A minibinder series against Paenibacillus dihydrofolate reductase

Target, dihydrofolate reductase from Paenibacillus: MSKLSIIVATDQNGLIGNQGKLPWHIPWDLKYFKEKTLGANVIMGRTTYESIGKALPNRTNIILTSNKSFMADNCVVINNIDEVLRFAADSDKDTFIIGGSSIYEQTLALVDEMYMNIIQTVFAGDTYFPSYCAENWSTVKEQIVETTANNTSYKIKVKHLSKQTNKNMYK

Starting design, an 85-residue minibinder: SSRERFFRRAFEAIQIVGSEKRLRLYLRLFIDGMAEVDREGELASERLREEFRRAAAEYRAIGDREPELMRRRVGEFFRALEREL

The two are predicted to dock like this:
Amino acid sequence: MSKLSIIVATDQNGLIGNQGKLPWHIPWDLKYFKEKTLGANVIMGRTTYESIGKALPNRTNIILTSNKSFMADNCVVINNIDEVLRFAADSDKDTFIIGGSSIYEQTLALVDEMYMNIIQTVFAGDTYFPSYCAENWSTVKEQIVETTANNTSYKIKVKHLSKQTNKNMYK
Amino acid sequence: SSRERFFRRAFEAIQIVGSEKRLRLYLRLFIDGMAEVDREGELASERLREEFRRAAAEYRAIGDREPELMRRRVGEFFRALEREL
């Protein structure tokens, strides 16, 4: 069955952005993102799209924005969250929510899985991944990866989380 | 099915969300989507149709003021729906 997932990279404090851009440049993380999303659907907000500057190649690009007049070449534009759910439910491909903060916030309770890369240091920035209740998520896989970018060594905690499907969740 | 997955995702979000603002969003997703199913004649039993229409009417009357009550009503309806599937 196709999955609806969040994919995100944060620092130790949950930071995801600074002034509309990633606070870091870590090639390993970019490669991981590409490998996970290639051939899939990707859903992003307008600010994230504008930061990237173009549709991501070899993926179906969907922009969620309340601006009904927004248009972007080689992208599907949708205006509300129920279109996200309908799109994901109808698709044979996996679908990834790739940001930003508002889109993560709206979709967090709706996704099946999260792929979270947590860079084990602190950066300066202004945009954070929303709070969530860890009890609703189980760890499928977790590992530490060490990588070097611009002569700086980083450790990244690479997490794959799955939403709990426990029938007791409705008590 | 695609439709079942839509409603399951919306229902699960309704059950776990702590923010009233987000709860109202997910309640709207569920109710509006199920109203479409009802209009298409695709609720299988008269009992389910009656239960949904009662919940939908309650949602329209008080949903914004009583989102926690509507969480329970949607939960009751969804469990009845699953039981009849």
């Amino acid at each position: 069955m196709s999955k609806l997932s969040i994919i995100v990279a944060t620092d130790q404090n949950g930071l995801i952005g600074n002034q509309g851009k990633l606070p870091w440049h870590i090639p390993w993380d970019l490669k991981y993102f590409k490998e996970k999303t290639l051939g899939a659907n990707v859903i992003m907000g307008r600010t994230t799209y504008e930061s990237i500057g173009k549709a991501l190649p070899n993926r179906t690009n969907i922009i969620l924005t309340s601006n009904k007049s927004f248009m972007a070449d080689n992208c599907v534009v949708i205006n509300n969250i129920d279109e996200v759910l309908r799109f994901a439910a109808d698709s044979d491909k996996d679908t990834f929510i790739i940001g930003g903060s508002s889109i993560y916030e709206q979709t967090l309770a709706l996704v099946d899985e999260m792929y979270m890369n947590i860079i084990q240091t602190v950066f300066a920035g202004d945009t954070y991944f929303p709070s969530y209740c860890a009890e609703n998520w189980s760890t499928v896989k977790e590992q530490i990866v060490e990588t070097t970018a611009n002569n700086t060594s980083y450790k990244i905690k690479v997490k794959h989380l799955s939403k709990q499907t426990n029938k007791n969740m409705y008590k | 099915s695609s439709r079942e997955r839509f409603f399951r995702r919306a229902f699960e979000a309704i059950q776990i969300v702590g923010s009233e603002k987000r709860l109202r969003l997910y309640l709207r997703l569920f109710i509006d989507g199920m109203a479409e199913v009802d209009r298409e004649g695709e609720l299988a039993s008269e009992r389910l149709r009656e239960e949904f229409r009662r919940a939908a009417a309650e949602y329209r009357a008080i949903g914004d003021r009583e989102p926690e009550l509507m969480r329970r009503r949607v939960g009751e309806f969804f469990r009845a729906l699953e039981r009849e599937l």

Binder helices 1 and 2 lay against a mostly helical site, where target I81, L85, A109 and L110 offered nonpolar surface and D82, R86, D90, E105, D112 and K163 supplied charges. All structures and outcomes were computed, with binding judged from predicted complexes rather than measured. Each trial was made on, and compared with, the best design so far, called the incumbent.

In trial 1, the binder bearing E82L was predicted to stick to the target far better than the starting design. The glutamate, on helix 4, had no consistent partner, whereas leucine rested against target Y170. Binder F11 and E12 also reached target M169, and E12 hydrogen-bonded to Y170, although binder R5 lost a hydrogen bond to target S2. A nonpolar neighbour probably helped settle the target's C-terminal tail against the binder. E82L was carried forward.

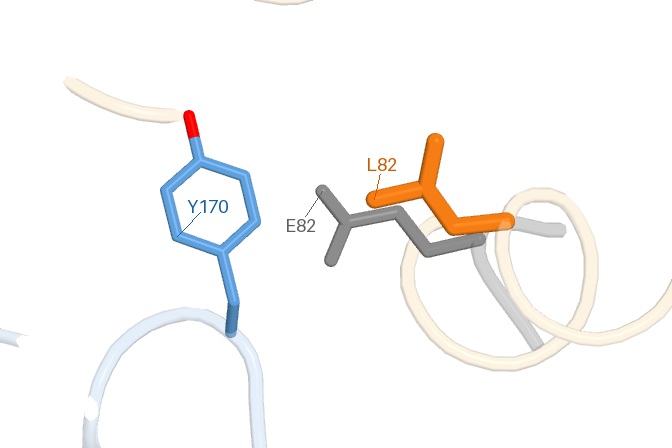
E82L beside target Y170, with the old side chain in gray, the new one in orange and the target in blue. Throughout, dashed lines are the polar contacts of just the one model drawn; some don't hold up in repeat predictions, and the text doesn't count them.

In trial 2, the predicted effect of R9K on binding was strongly negative. On helix 1, arginine had lain against target L4 and L85 while forming a salt bridge with D112. Lysine kept the bridge and L85 but lost L4, and binder A13 and I16 lost packing too. Charge alone thus seemed insufficient, perhaps because the flat guanidinium group also provided fit.

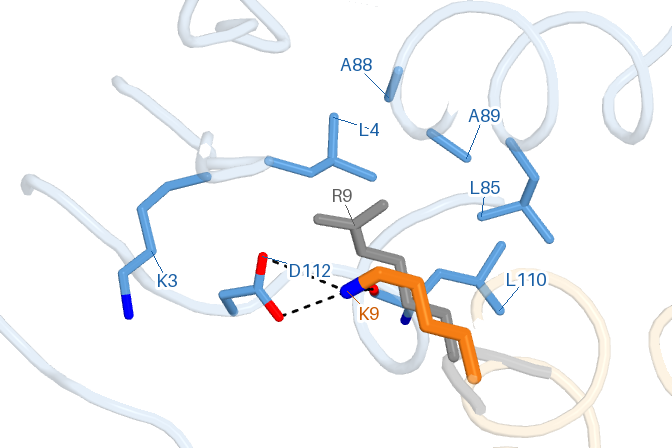
R9K among target residues including L4, L85 and D112.

In trial 3, modelled binding after V17F was greatly reduced. The valine, in the loop after helix 1, had only grazed target A109, and the variant could not be placed reliably on the target. There may have been too little room for an aromatic ring.

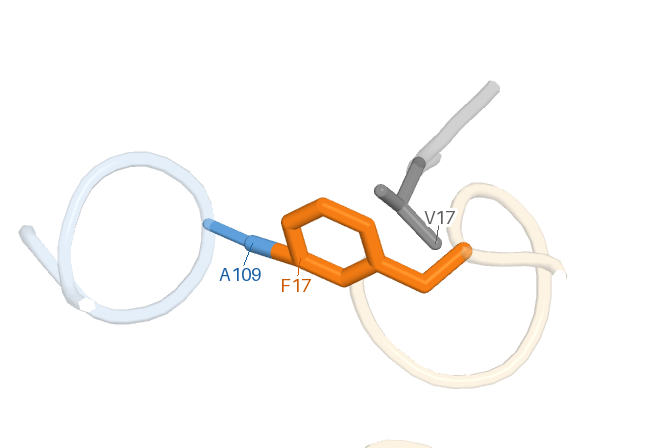
V17F with target A109.

Following R9S+A13I in trial 4, the binder was expected to bind far more weakly. No dependable binding mode emerged. Serine is too short and lacks the charge to replace arginine at target D112, while isoleucine may have crowded the spot where binder A13, also on helix 1, met target A109 and L110. Either change could have been responsible.

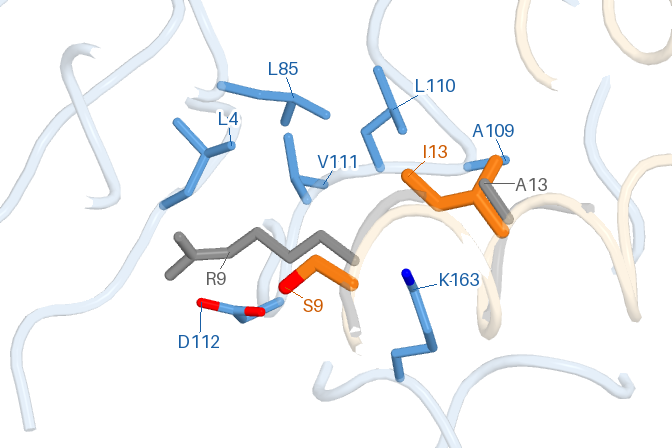
R9S+A13I laid onto the earlier design's pose, with target residues including L4, L85, A109, L110 and D112.

Carrying E12M in trial 5, the design was predicted to be a far weaker binder than the incumbent. On helix 1, glutamate had touched target M169 and Y170 and hydrogen-bonded to the latter. Methionine lay against target K163 and M169 but lost Y170, and a new salt bridge from binder R22 to target E105 did not compensate. The carboxylate's polar hold on the tail probably mattered.

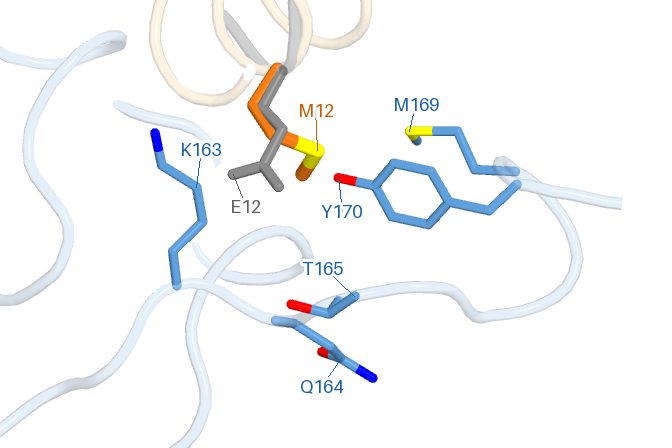
E12M with target residues including K163, M169 and Y170.

Trial 6 examined L29F, and the computed result was a loss of binding relative to the incumbent. Both side chains sat against target I81 and D82 from helix 2, and binder R9 gained a hydrogen bond to the backbone of target S2. These contacts did not explain the loss, though the ring may have fitted less comfortably.

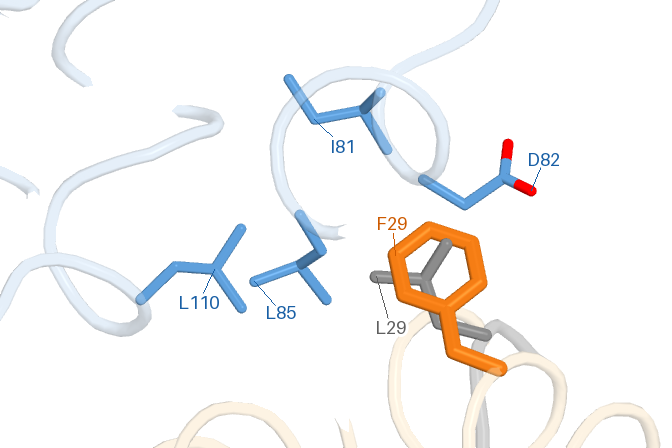
L29F with target I81, D82, L85 and L110.

In trial 7, the binder bearing S2L+Y26F was predicted to hold the target far less well. Each change removed a hydroxyl and its hydrogen bond: from binder S2 on helix 1 to target D90, and from binder Y26 on helix 2 to the backbone of target Q106. Phenylalanine still covered target A109 and L110. Elsewhere, binder E36 lost its salt bridge to target R86, while binder R22 gained one to E105. The missing hydrogen bonds were a plausible cause, but neither change was tested alone.

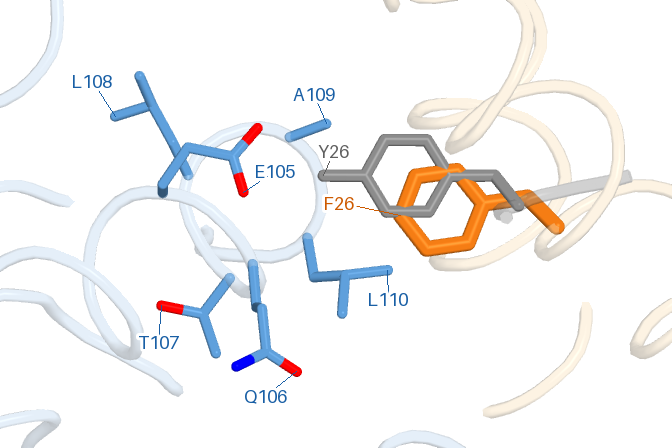
Y26F with target residues including Q106, A109 and L110.

In trial 8, the modelled effect of F6H+R79Y on binding was strongly negative. On helix 1, histidine retained the phenylalanine's contacts with target L85 and R86. On helix 4, tyrosine preserved the arginine's hydrogen bond to the backbone of target M169 and its contacts with Y170 and K171, adding packing against M169. The contacts left the result unexplained; a more polar ring beside L85 or the loss of positive charge near the target's C-terminus could have contributed.

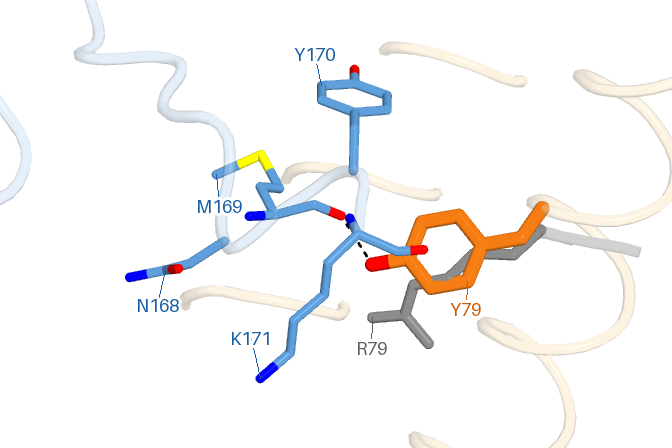
R79Y with target N168, M169, Y170 and K171.

In trial 9, predicted binding after R22N was improved. Arginine, on helix 2, had leaned on target E105 and Q106, whereas asparagine hydrogen-bonded to both the backbone and side chain of E105. Binder R9 gained a hydrogen bond to the backbone of target S2, while binder L29 lost target I81. The short amide probably suited this polar spot better than a long, flexible cation. R22N joined E82L in the incumbent.

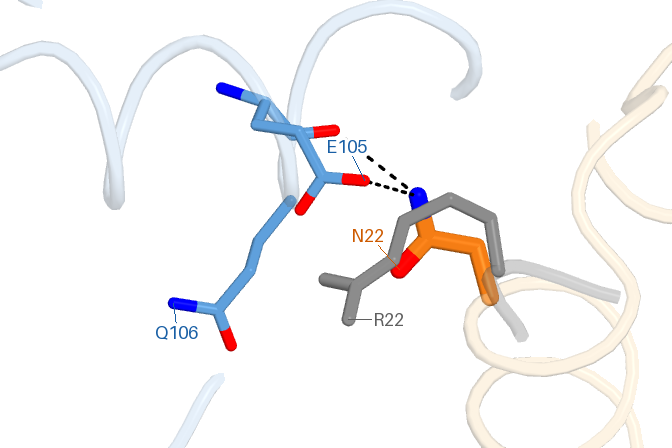
R22N with target E105 and Q106.

Following V17T+L29I in trial 10, the binder was expected to bind more strongly. Loop residue 17, which had been resting on target A109, only brushed it as threonine. On helix 2, isoleucine kept target D82 and regained I81. Its branched shape may have matched that surface better, but the credit could not be divided between the changes. Both were carried forward.

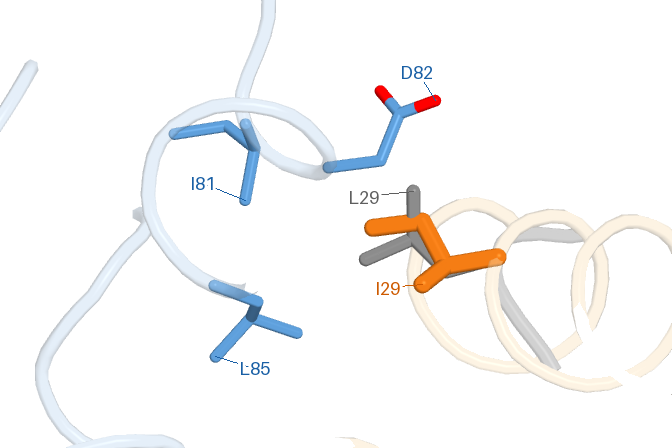
L29I with target I81, D82 and L85.

Carrying S19D in trial 11, the design was predicted to bind about as well as the incumbent. The loop serine had scarcely reached target E105. Aspartate put a like charge near it, and binder D32 also came close to target D82. Solvent may have screened these repulsions. The change was not kept.

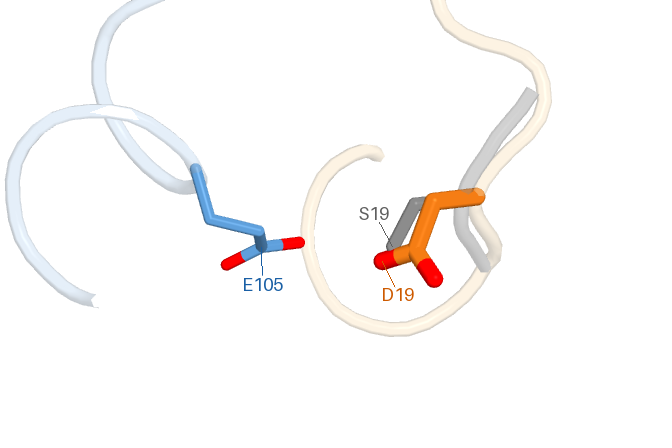
S19D with target E105.

Trial 12 examined S2K, and the computed result was approximate parity with the incumbent. At the start of helix 1, serine had hydrogen-bonded to target D90 and the backbone of A89. Lysine instead lay against both residues, and this packing, with a positive charge near D90, may have offset the lost bonds. The incumbent kept its serine.

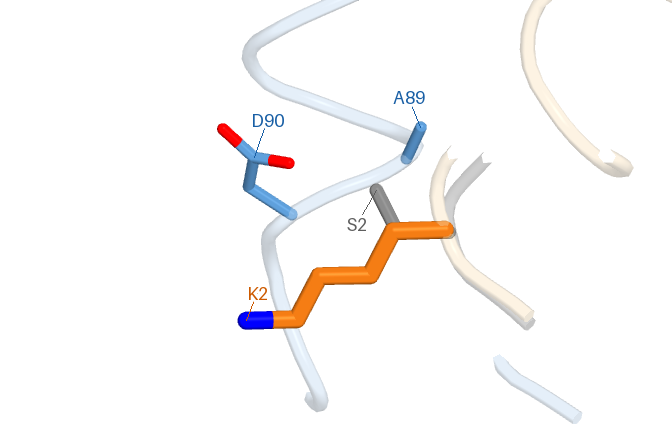
S2K with target A89 and D90.

In trial 13, the binder bearing I16S+I29L was predicted to stick far less well than the incumbent. Binder I16, on helix 1, had nestled against target A109, N136 and K163, whereas serine merely skimmed the first two. Restoring leucine at binder position 29 lost target I81, and binder S2 and R9 lost hydrogen bonds to the target backbone. Because earlier incumbents had tolerated L29, the lost bulk at position 16 was the likelier main cause, though it was not isolated.

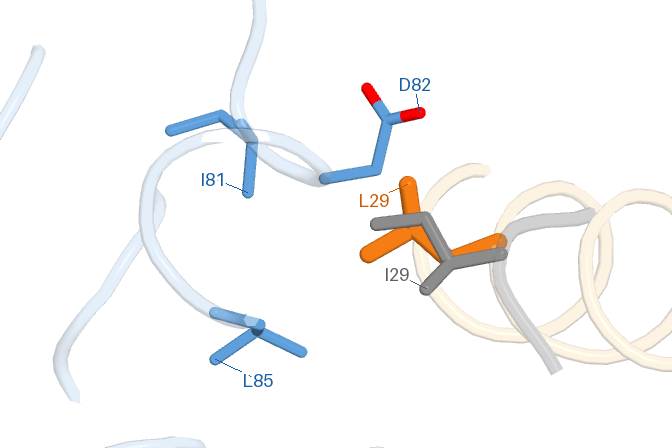
I29L with target I81, D82 and L85.

In trial 14, the expected effect of I16G+I29L on binding was strongly negative. Glycine, which has no side chain and tends to destabilize helices, left only a glancing contact with target N136. Binder S2, R9 and N22 each lost a hydrogen bond. Leucine kept both target I81 and D82 this time, which again suggested position 16 as the larger problem.

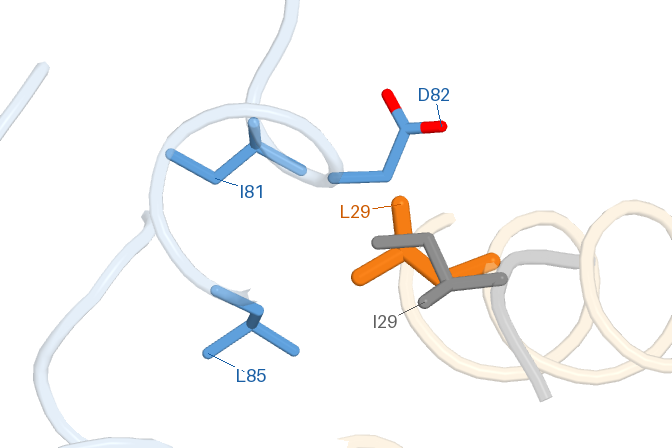
I29L beside target I81, D82 and L85.

In trial 15, modelled binding after A13I+G33A was greatly reduced, and the variant found no reliable position on the target. Binder A13 had sat against target A109 and L110, while G33 on helix 2 had just reached target R86. Both changes added bulk. The similar result in trial 4 pointed to crowding by A13I, although that change was never tested alone.

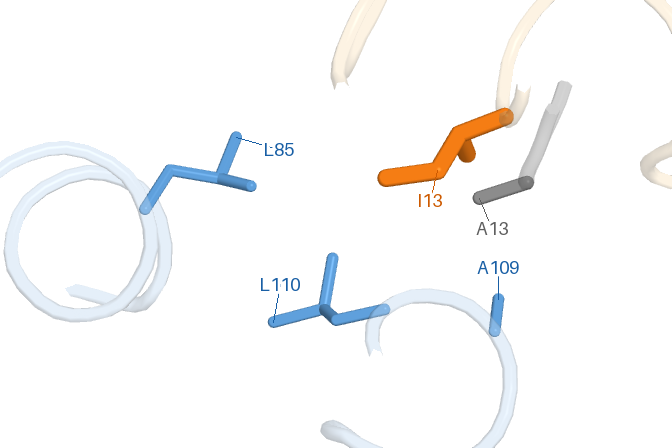
A13I with target L85, A109 and L110.

The best design overall was that of trial 10, carrying V17T+R22N+L29I+E82L. Its interface was modelled with confidence, and it was predicted to bind far better than the start.

Final design: SSRERFFRRAFEAIQITGSEKNLRLYLRIFIDGMAEVDREGELASERLREEFRRAAAEYRAIGDREPELMRRRVGEFFRALLREL

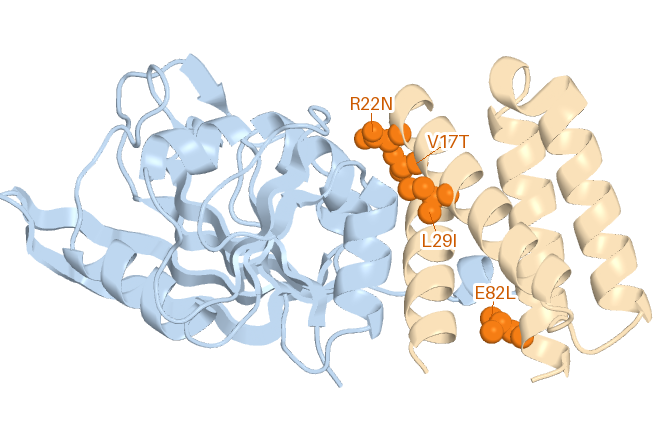
The final complex, with the target in pale blue, the binder in pale orange and the side chains changed by V17T+R22N+L29I+E82L as orange spheres.

Overall, the predictions favored close nonpolar packing by side chains of suitable size: binder F6 against target L85, a small A13 against A109 and L110, a bulkier I16 against A109, N136 and K163, and an aliphatic residue at 29 against I81, best as isoleucine accompanied by T17. They also favored holding the target's tail, with binder L82 against Y170, supported by F11, E12 and R79. The preferred polar partners were arginine at binder position 9 for target D112, glutamate at 12 for K163 and Y170, asparagine at 22 for E105, and tyrosine at 26 for the Q106 backbone.

On the binder, lysine at 2 and aspartate at 19 were tolerated without benefit. The predictions disfavored lysine at 9, methionine at 12, phenylalanine at 17 or 29, and glutamate at 82. On the less certain evidence of paired changes, they also argued against enlarging A13, shrinking I16, removing the hydroxyls at 2 and 26 together, or combining F6H with R79Y.